# Nanobody substitutions at the SpoVG interface

The target was septation protein SpoVG from Eubacteriales.

Target sequence: MEITDIKLRKLFNEGPLEAIYSITFDNELALHDVKLVKKEEGYIVVMPNRRLSNGLFKDIVHPINSVFRDKISSQIVNFHKNSLSNSEITLK

Starting nanobody, numbered sequentially rather than by an antibody scheme: EVKLVESGGGLVQPGGSLRLSCAASGSLDDFIAIGWYRQTPGKQRDLVADITSNGGLNYGDSVKGRFTISRDNTKNTVYLQMNSLKPEDTAVYYCYGQDFLIRVYWGQGTQVTVSS

This is the structural model for those sequences.
Amino acid sequence: MEITDIKLRKLFNEGPLEAIYSITFDNELALHDVKLVKKEEGYIVVMPNRRLSNGLFKDIVHPINSVFRDKISSQIVNFHKNSLSNSEITLK
Amino acid sequence: EVKLVESGGGLVQPGGSLRLSCAASGSLDDFIAIGWYRQTPGKQRDLVADITSNGGLNYGDSVKGRFTISRDNTKNTVYLQMNSLKPEDTAVYYCYGQDFLIRVYWGQGTQVTVSS
């Protein structure tokens, strides 16, 4: 399963949430609301989630193995870092 | 490791007030949600109040208008001001946090007892 597109949807100036991405797999499935959270020692990629009736959050979609989880995370993080260094990307 | 430490519980008469504090070992910005649950014996933990990373405040139906949640980022502390307390509010109150990897962290709990 391959990421075929990464699109920046929103960039934030403050707080731990830095960006919202959409990613497309195999040109067939789009995943929206993938969040990039800045940490002191790097980034965390957060899957789309919703709040349950008991108040806790749960992922709507998640990678089911560590290989795919690492693949998604590294590709989004690398895309994000390259975009920031390029500074030519205009966000809407 | 994330640590959450509650304080401020105790015995109070009906109609009284109490303020709970929860100190986090790290930044409050590490959490998608942070706040308070409570539990009576034999029941599930119920949401009392929390603050989400987007600044949203959420309250359980039974505490709306009586309880106020707030945070102090400089002290990495979340507060629960409990006013107009009722015997039904008697429970162990747990500070909780949920991080952006959807992991849940609980404090040890503090007893609040509302009784005459």

All structures and binding effects described here were computed, and none was measured.

## CDR3 and the neighbouring loops

L101R, in the binder's CDR3, was predicted to be helpful and became the current lead. The leucine had only grazed target I44 and V45, while the arginine lay near target R69. Two positive charges would ordinarily repel, so the contacts did not explain the gain.

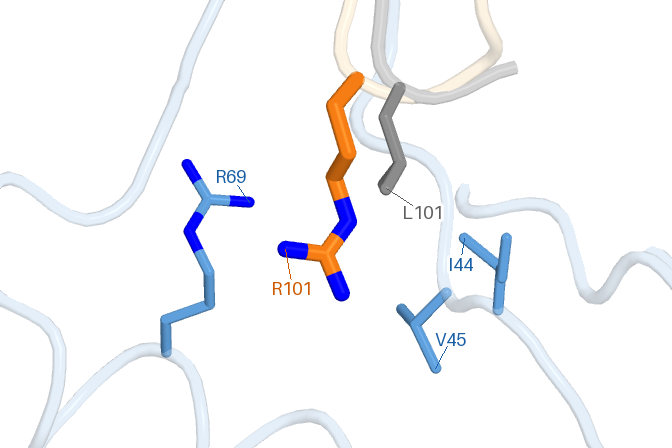
L101R beside target I44, V45 and R69, with the old side chain gray, the new one orange and target residues blue. The close-ups each come from a single predicted structure, whose polar contacts are dashed; only those that persist from model to model count as bonds in the text.

D50Y, in CDR2, ranked far worse than the current lead and was dropped. The aspartate had formed a salt bridge with target R51, and with tyrosine the complex could not be modelled reliably. The charge pair was necessarily gone, but the bulky ring may have been the greater problem if space here was tight.

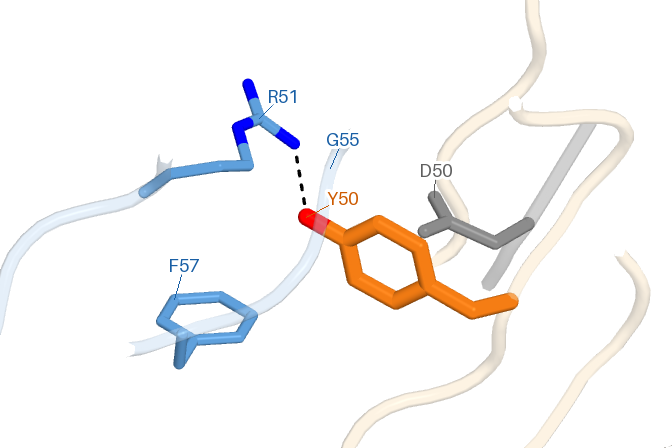
D50Y with target R51, G55 and F57.

The candidate I32M/T52I/Y96E/Q98E was predicted to be very harmful and gave no dependable binding arrangement. In the lead, binder I32 and Q98 rested against target F57, and Q98 also hydrogen-bonded to its backbone. Binder Y96 lay against target L56 and hydrogen-bonded to R51, while binder T52 only brushed R51 and F57. Placing glutamates beside hydrophobic side chains may have been costly, though no substitution was isolated.

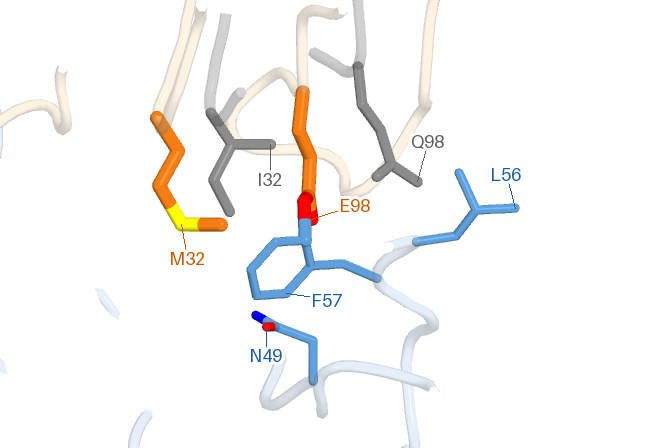
I32M and Q98E with target N49, L56 and F57.

I102F ranked far better, and this CDR3 substitution joined L101R in the current lead. Isoleucine had touched target F57 and K58, whereas phenylalanine lay against V46, N49, F57 and D59. The broad ring probably filled the space between V46 and F57 more completely. Nearby, binder F100 gained contact with target I44, binder R101 with target R69, and binder V104 with target L56, although the hydrogen bond from binder Y96 to target R51 disappeared.

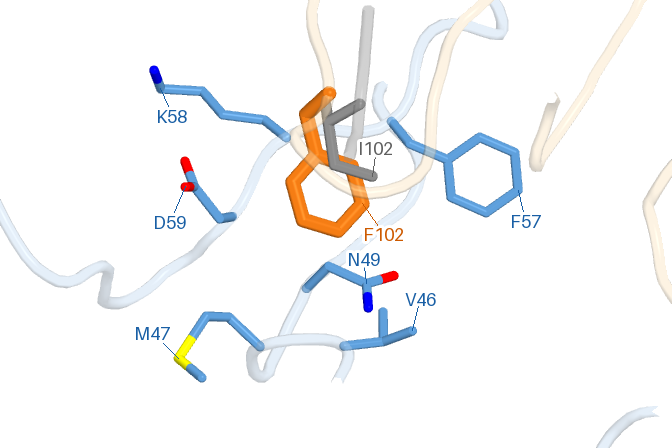
I102F among target V46, M47, N49, F57, K58 and D59.

With F102L, the candidate ranked worse. Leucine touched target F57, K58 and D59 but missed V46 and N49, and binder R101 moved away from target R69. The hydrogen bond from binder Y96 to target R51 returned without making up the difference. Hydrophobic character alone seemed insufficient at 102 without the reach of the ring.

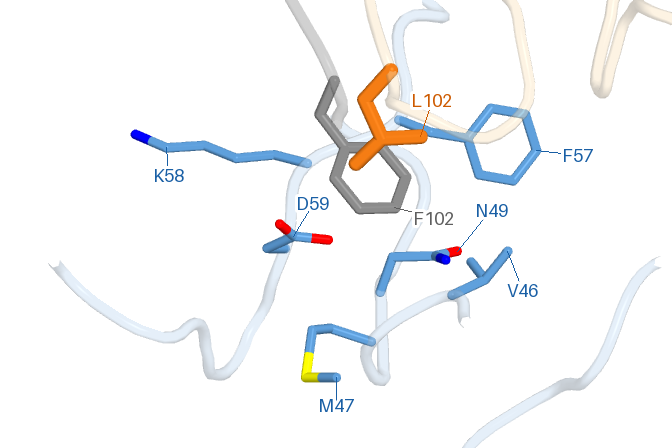
F102L among target V46, M47, N49, F57, K58 and D59.

F102N was predicted to be strongly harmful. Asparagine exchanged the ring's broad packing for a hydrogen bond to target D59. Binder Y37 lost its contact with target L56, and binder R101 no longer pressed against target R69. Binder D29 reached target P16 and binder Y96 regained its bond to target R51, but these apparently could not replace the buried nonpolar surface. F102 stayed.

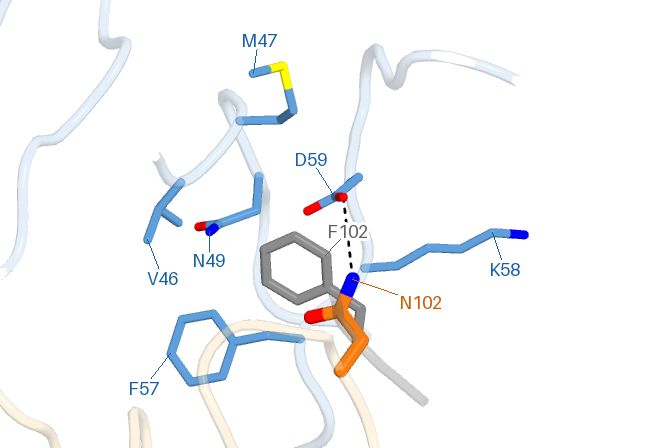
F102N among target V46, M47, N49, F57, K58 and D59.

## The surface around target R51, L56 and F57

D29N/D50F/Y96W/R101D ranked far below the current lead, with no trustworthy model of the complex. Binder D29 had lacked a stable contact, but binder D50 had paired with target R51, Y96 had rested on target L56, and R101 had lain against target R69. An aspartate at 101 might have been expected to attract R69, yet it did not rescue the combination. The ring at 50 echoed D50Y and was a plausible, unisolated cause.

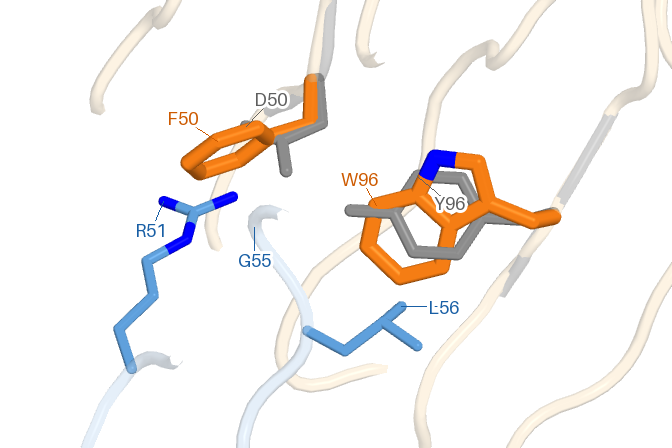
D50F and Y96W, laid onto the earlier design's pose, with target R51, G55 and L56.

The CDR3 candidate Q98V/R101D/F102R/V104L was predicted to be very harmful. Its placement on the target was too uncertain to assign new contacts. Valine could not reproduce the side-chain hydrogen bonding of binder Q98, which had reached the backbone of target F57, and arginine put a charge where the F102 ring had been. The binder residues against target R69 and L56, R101 and V104, changed too, so the blame could not be divided.

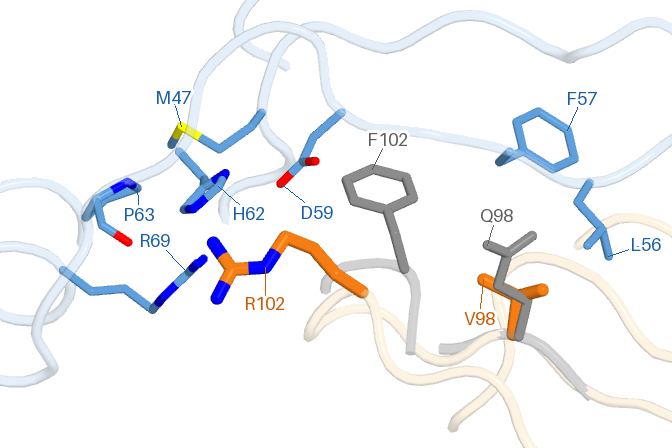
F102R and Q98V, laid onto the earlier design's pose, with target M47, L56, F57, D59, H62, P63 and R69.

A33F/D50W/N58D/Y96I also ranked far worse. In CDR1, F33 spread across target G55, L56 and F57, where alanine had touched only F57. Binder W50 lay against target R51 in place of the salt bridge, binder D58 lost asparagine's faint contact with R51, and binder I96 stayed on target L56. The nanobody shifted, separating its Y37 from target L56 and its F100 from target I44. The larger rings may have pushed it out of position.

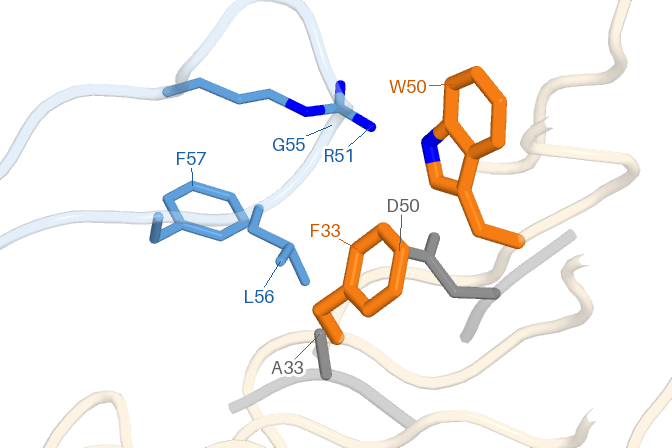
A33F and D50W with target R51, G55, L56 and F57.

For I32Y/A33M/S53Y/Q98A, the predicted effect was severely harmful, and no reliable arrangement emerged. Binder I32, A33 and Q98 had all rested on target F57, while binder S53 in CDR2 had skimmed target P16. The candidate enlarged the side chains at 32, 33 and 53 and removed the amide that bonded to the F57 backbone. Crowding, the lost bond or both could have been responsible.

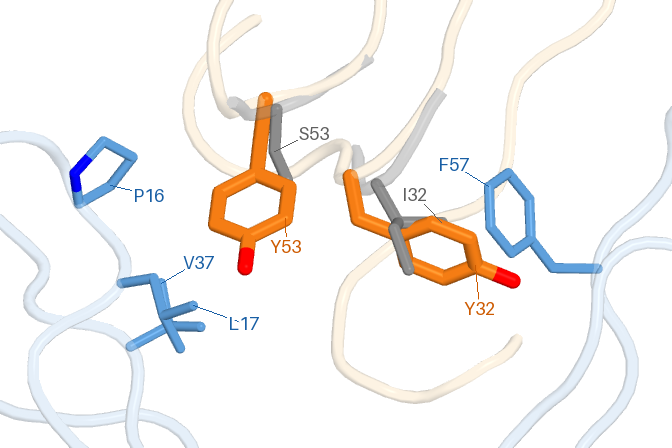
S53Y and I32Y, laid onto the earlier design's pose, with target P16, L17, V37 and F57.

D50T/G56S/Y96M/F100W ranked better, and all four substitutions entered the current lead. Binder W100 covered target V37, I44 and V46 as phenylalanine had, and binder M96 kept the contact with target L56. Neither T50 nor S56 in CDR2 touched the target steadily, so the salt bridge to R51 was dispensable in this setting.

Elsewhere, binder D29 settled against target P16, framework L47 against target N54, and binder N58 against target R51. Packing was lost between binder Y37 and target L56, and between binder R101 and target R69. The larger tryptophan may have covered its hydrophobic patch better, but no single substitution could be credited.

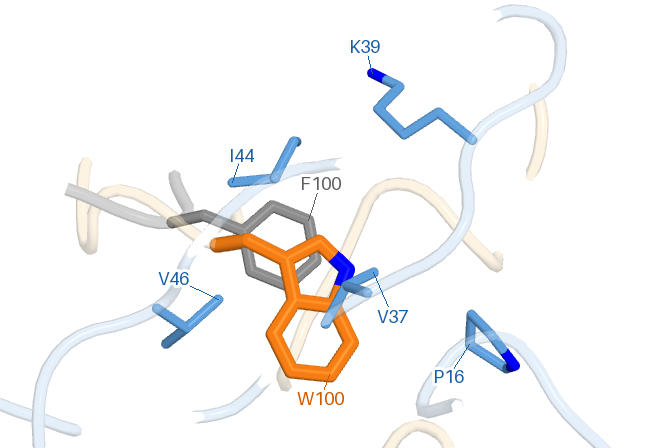
F100W with target P16, V37, K39, I44 and V46.

## The edge at target P16

D29P, in CDR1, was predicted to be harmful. Aspartate had rested against target P16, and proline made no lasting contact. Besides giving up that packing, proline may have restricted the loop's backbone unfavorably.

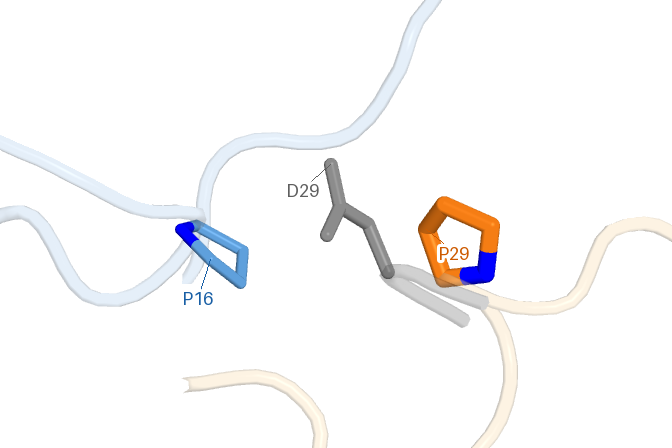
D29P beside target P16.

The S53L candidate ranked worse than the current lead. Leucine sat against target P16, which the binder's serine had only skimmed, and packing returned between binder Y37 and target L56 and between binder R101 and target R69. These added contacts did not account for the decline, though a large nonpolar side chain may have suited this edge poorly.

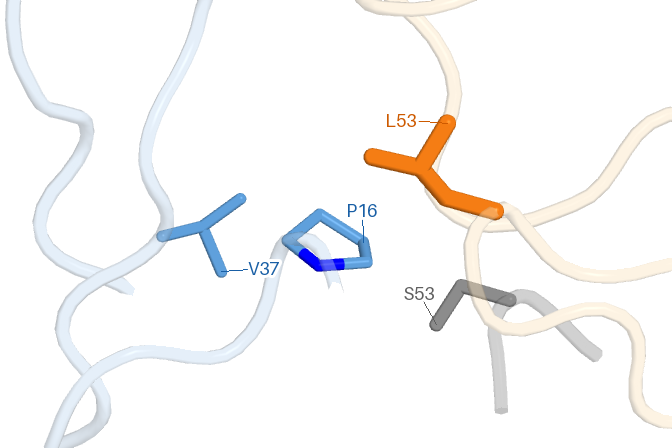
S53L with target P16 and V37.

## CDR1 and CDR3 along the target strands

D30N/W100F/R101Y/F102L was predicted to be strongly harmful. In CDR1, N30 reduced the salt bridge with target K39 to a hydrogen bond. Binder F100 still covered target V37, I44 and V46, and binder Y101 kept arginine's contact with I44 without the like charge near R69. Binder L102 again missed target V46 and N49. F102L had been unfavorable alone in an earlier lead and probably contributed, while the other effects could not be separated.

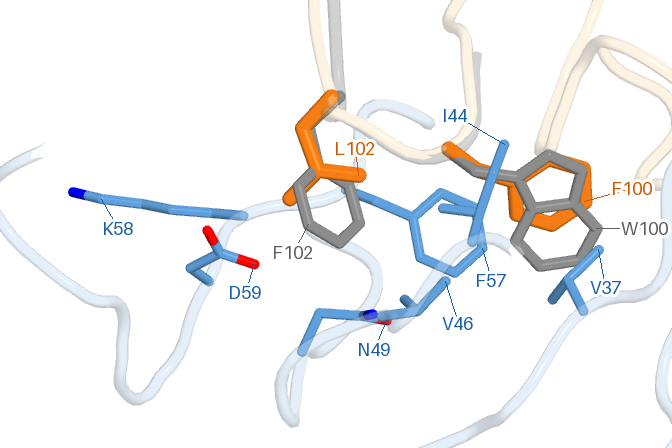
F102L and W100F with target V37, I44, V46, N49, F57, K58 and D59.

I32H ranked worse and was not kept. Histidine lay against target F57 as isoleucine had, but binder D29, L47 and V104 lost their contacts with target P16, N54 and L56, respectively. Binder Y37 regained target L56, and binder R101 regained target R69. The more polar ring was perhaps a poorer partner for F57 and may have unsettled the surrounding fit.

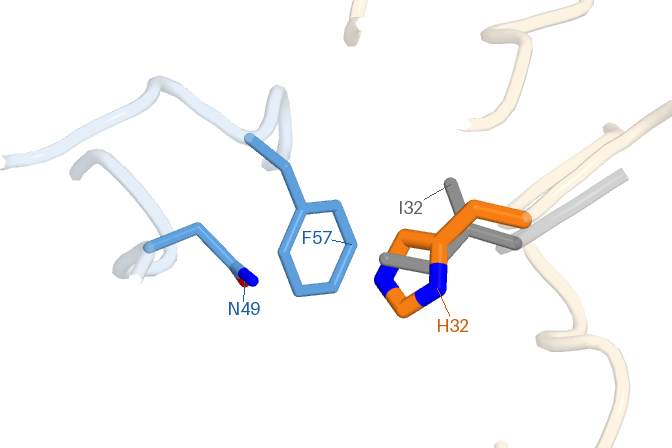
I32H with target N49 and F57.

The combination D30N/T50D/W100F/F102L ranked far worse. Binder D50 restored the salt bridge to target R51, while binder N30 kept only a hydrogen bond to target K39. Binder F100 touched target V37 and V46 but not I44, binder L102 missed V46 and N49, and framework L47 left target N54. The recovered charge pair evidently did not offset the other changes. D30N, W100F and F102L had now fared badly together with R101 either replaced or retained.

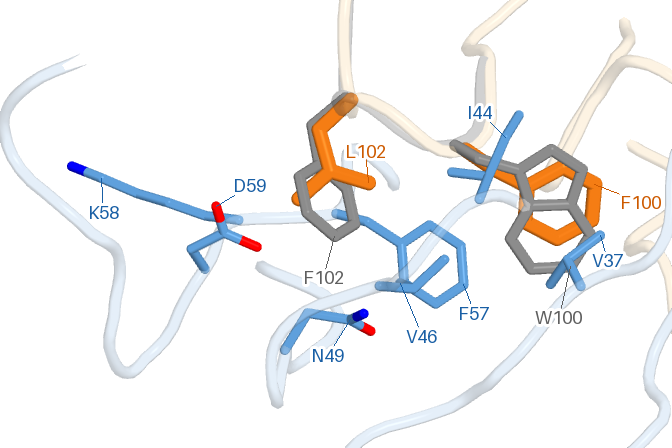
F102L and W100F among target V37, I44, V46, N49, F57, K58 and D59.

## CDR2 near target P16, and the CDR3 loop

S53T was predicted to be harmless, ranking about level with the current lead, which kept its serine. Threonine made fuller contact with target P16 for no apparent benefit. Taken with S53L, this suggested that the position tolerated a small polar residue and gained little from closer packing on P16.

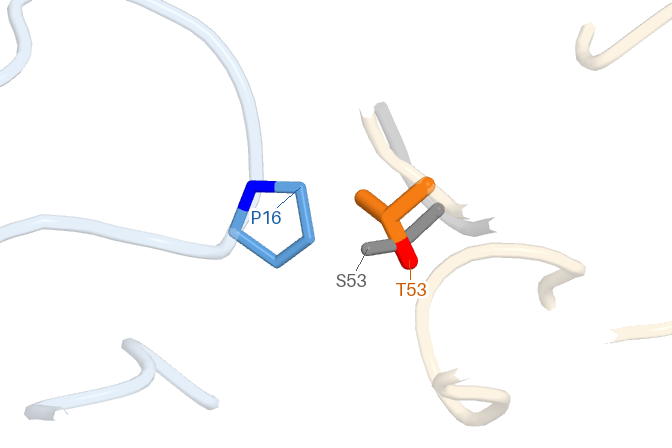
S53T beside target P16.

Making R101I left the candidate ranked worse. Arginine had lain along target I44 with its charge near R69, whereas isoleucine only grazed I44. Removing the like-charge pairing therefore brought no net benefit. Arginine had now outranked both leucine and isoleucine, possibly because its long side chain could reach along I44 while leaving its charged tip in solvent.

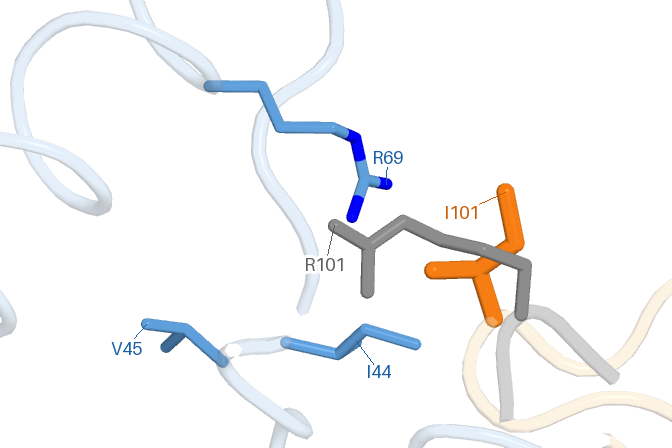
R101I with target I44, V45 and R69.

F102V was predicted to be harmful. Valine touched only target F57, giving up V46, N49 and D59. Binder W100 also lost target I44, and binder V104 lost target L56, though binder Y37 regained L56. As with the other smaller residues at 102, the side chain appeared too short to span the site.

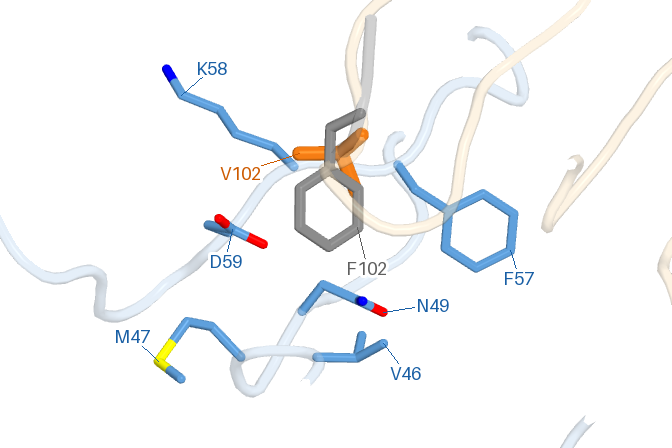
F102V among target V46, M47, N49, F57, K58 and D59.

## The interface as a whole

The best design carried D50T/G56S/Y96M/F100W/L101R/I102F. It ranked far better than the starting nanobody, and its interface was predicted with confidence.

Final sequence: EVKLVESGGGLVQPGGSLRLSCAASGSLDDFIAIGWYRQTPGKQRDLVATITSNGSLNYGDSVKGRFTISRDNTKNTVYLQMNSLKPEDTAVYYCMGQDWRFRVYWGQGTQVTVSS

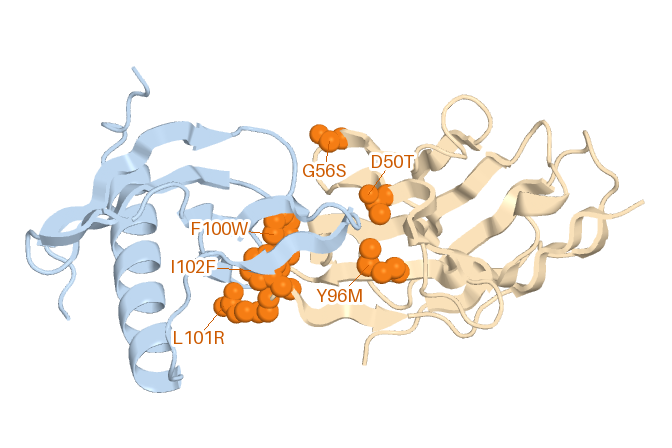
The whole final complex, with the target pale blue, the binder pale orange and side chains that differ from the start as orange spheres.

The predictions favored broad CDR3 packing on the target's strands. The clearest preference was for phenylalanine at binder position 102, spanning target V46, N49, F57 and D59, where smaller aliphatic residues and asparagine all ranked lower. At 101, arginine was preferred to branched aliphatic residues despite nearby target R69. Position 100 held an aromatic ring over target V37, I44 and V46 in every lead, although tryptophan's advantage was never isolated.

Around target F57, the favored binder kept I32, a small A33, T52 and Q98 with its hydrogen bond to the target backbone. Nonpolar M96 and V104 covered target L56, and framework Y37 bonded to the backbone of target N54. Binder D30 paired with target K39, and binder D29 rested on target P16. Support for most of these came from their contacts and from combined substitutions, so their individual importance remained uncertain.

The predictions favored a compact residue at binder position 50, with or without a salt bridge to target R51, and serine or threonine at 53. They argued against aromatic rings at 50, bulk at 53, proline at 29, histidine at 32, and trading the ring at 102 for a smaller or polar side chain.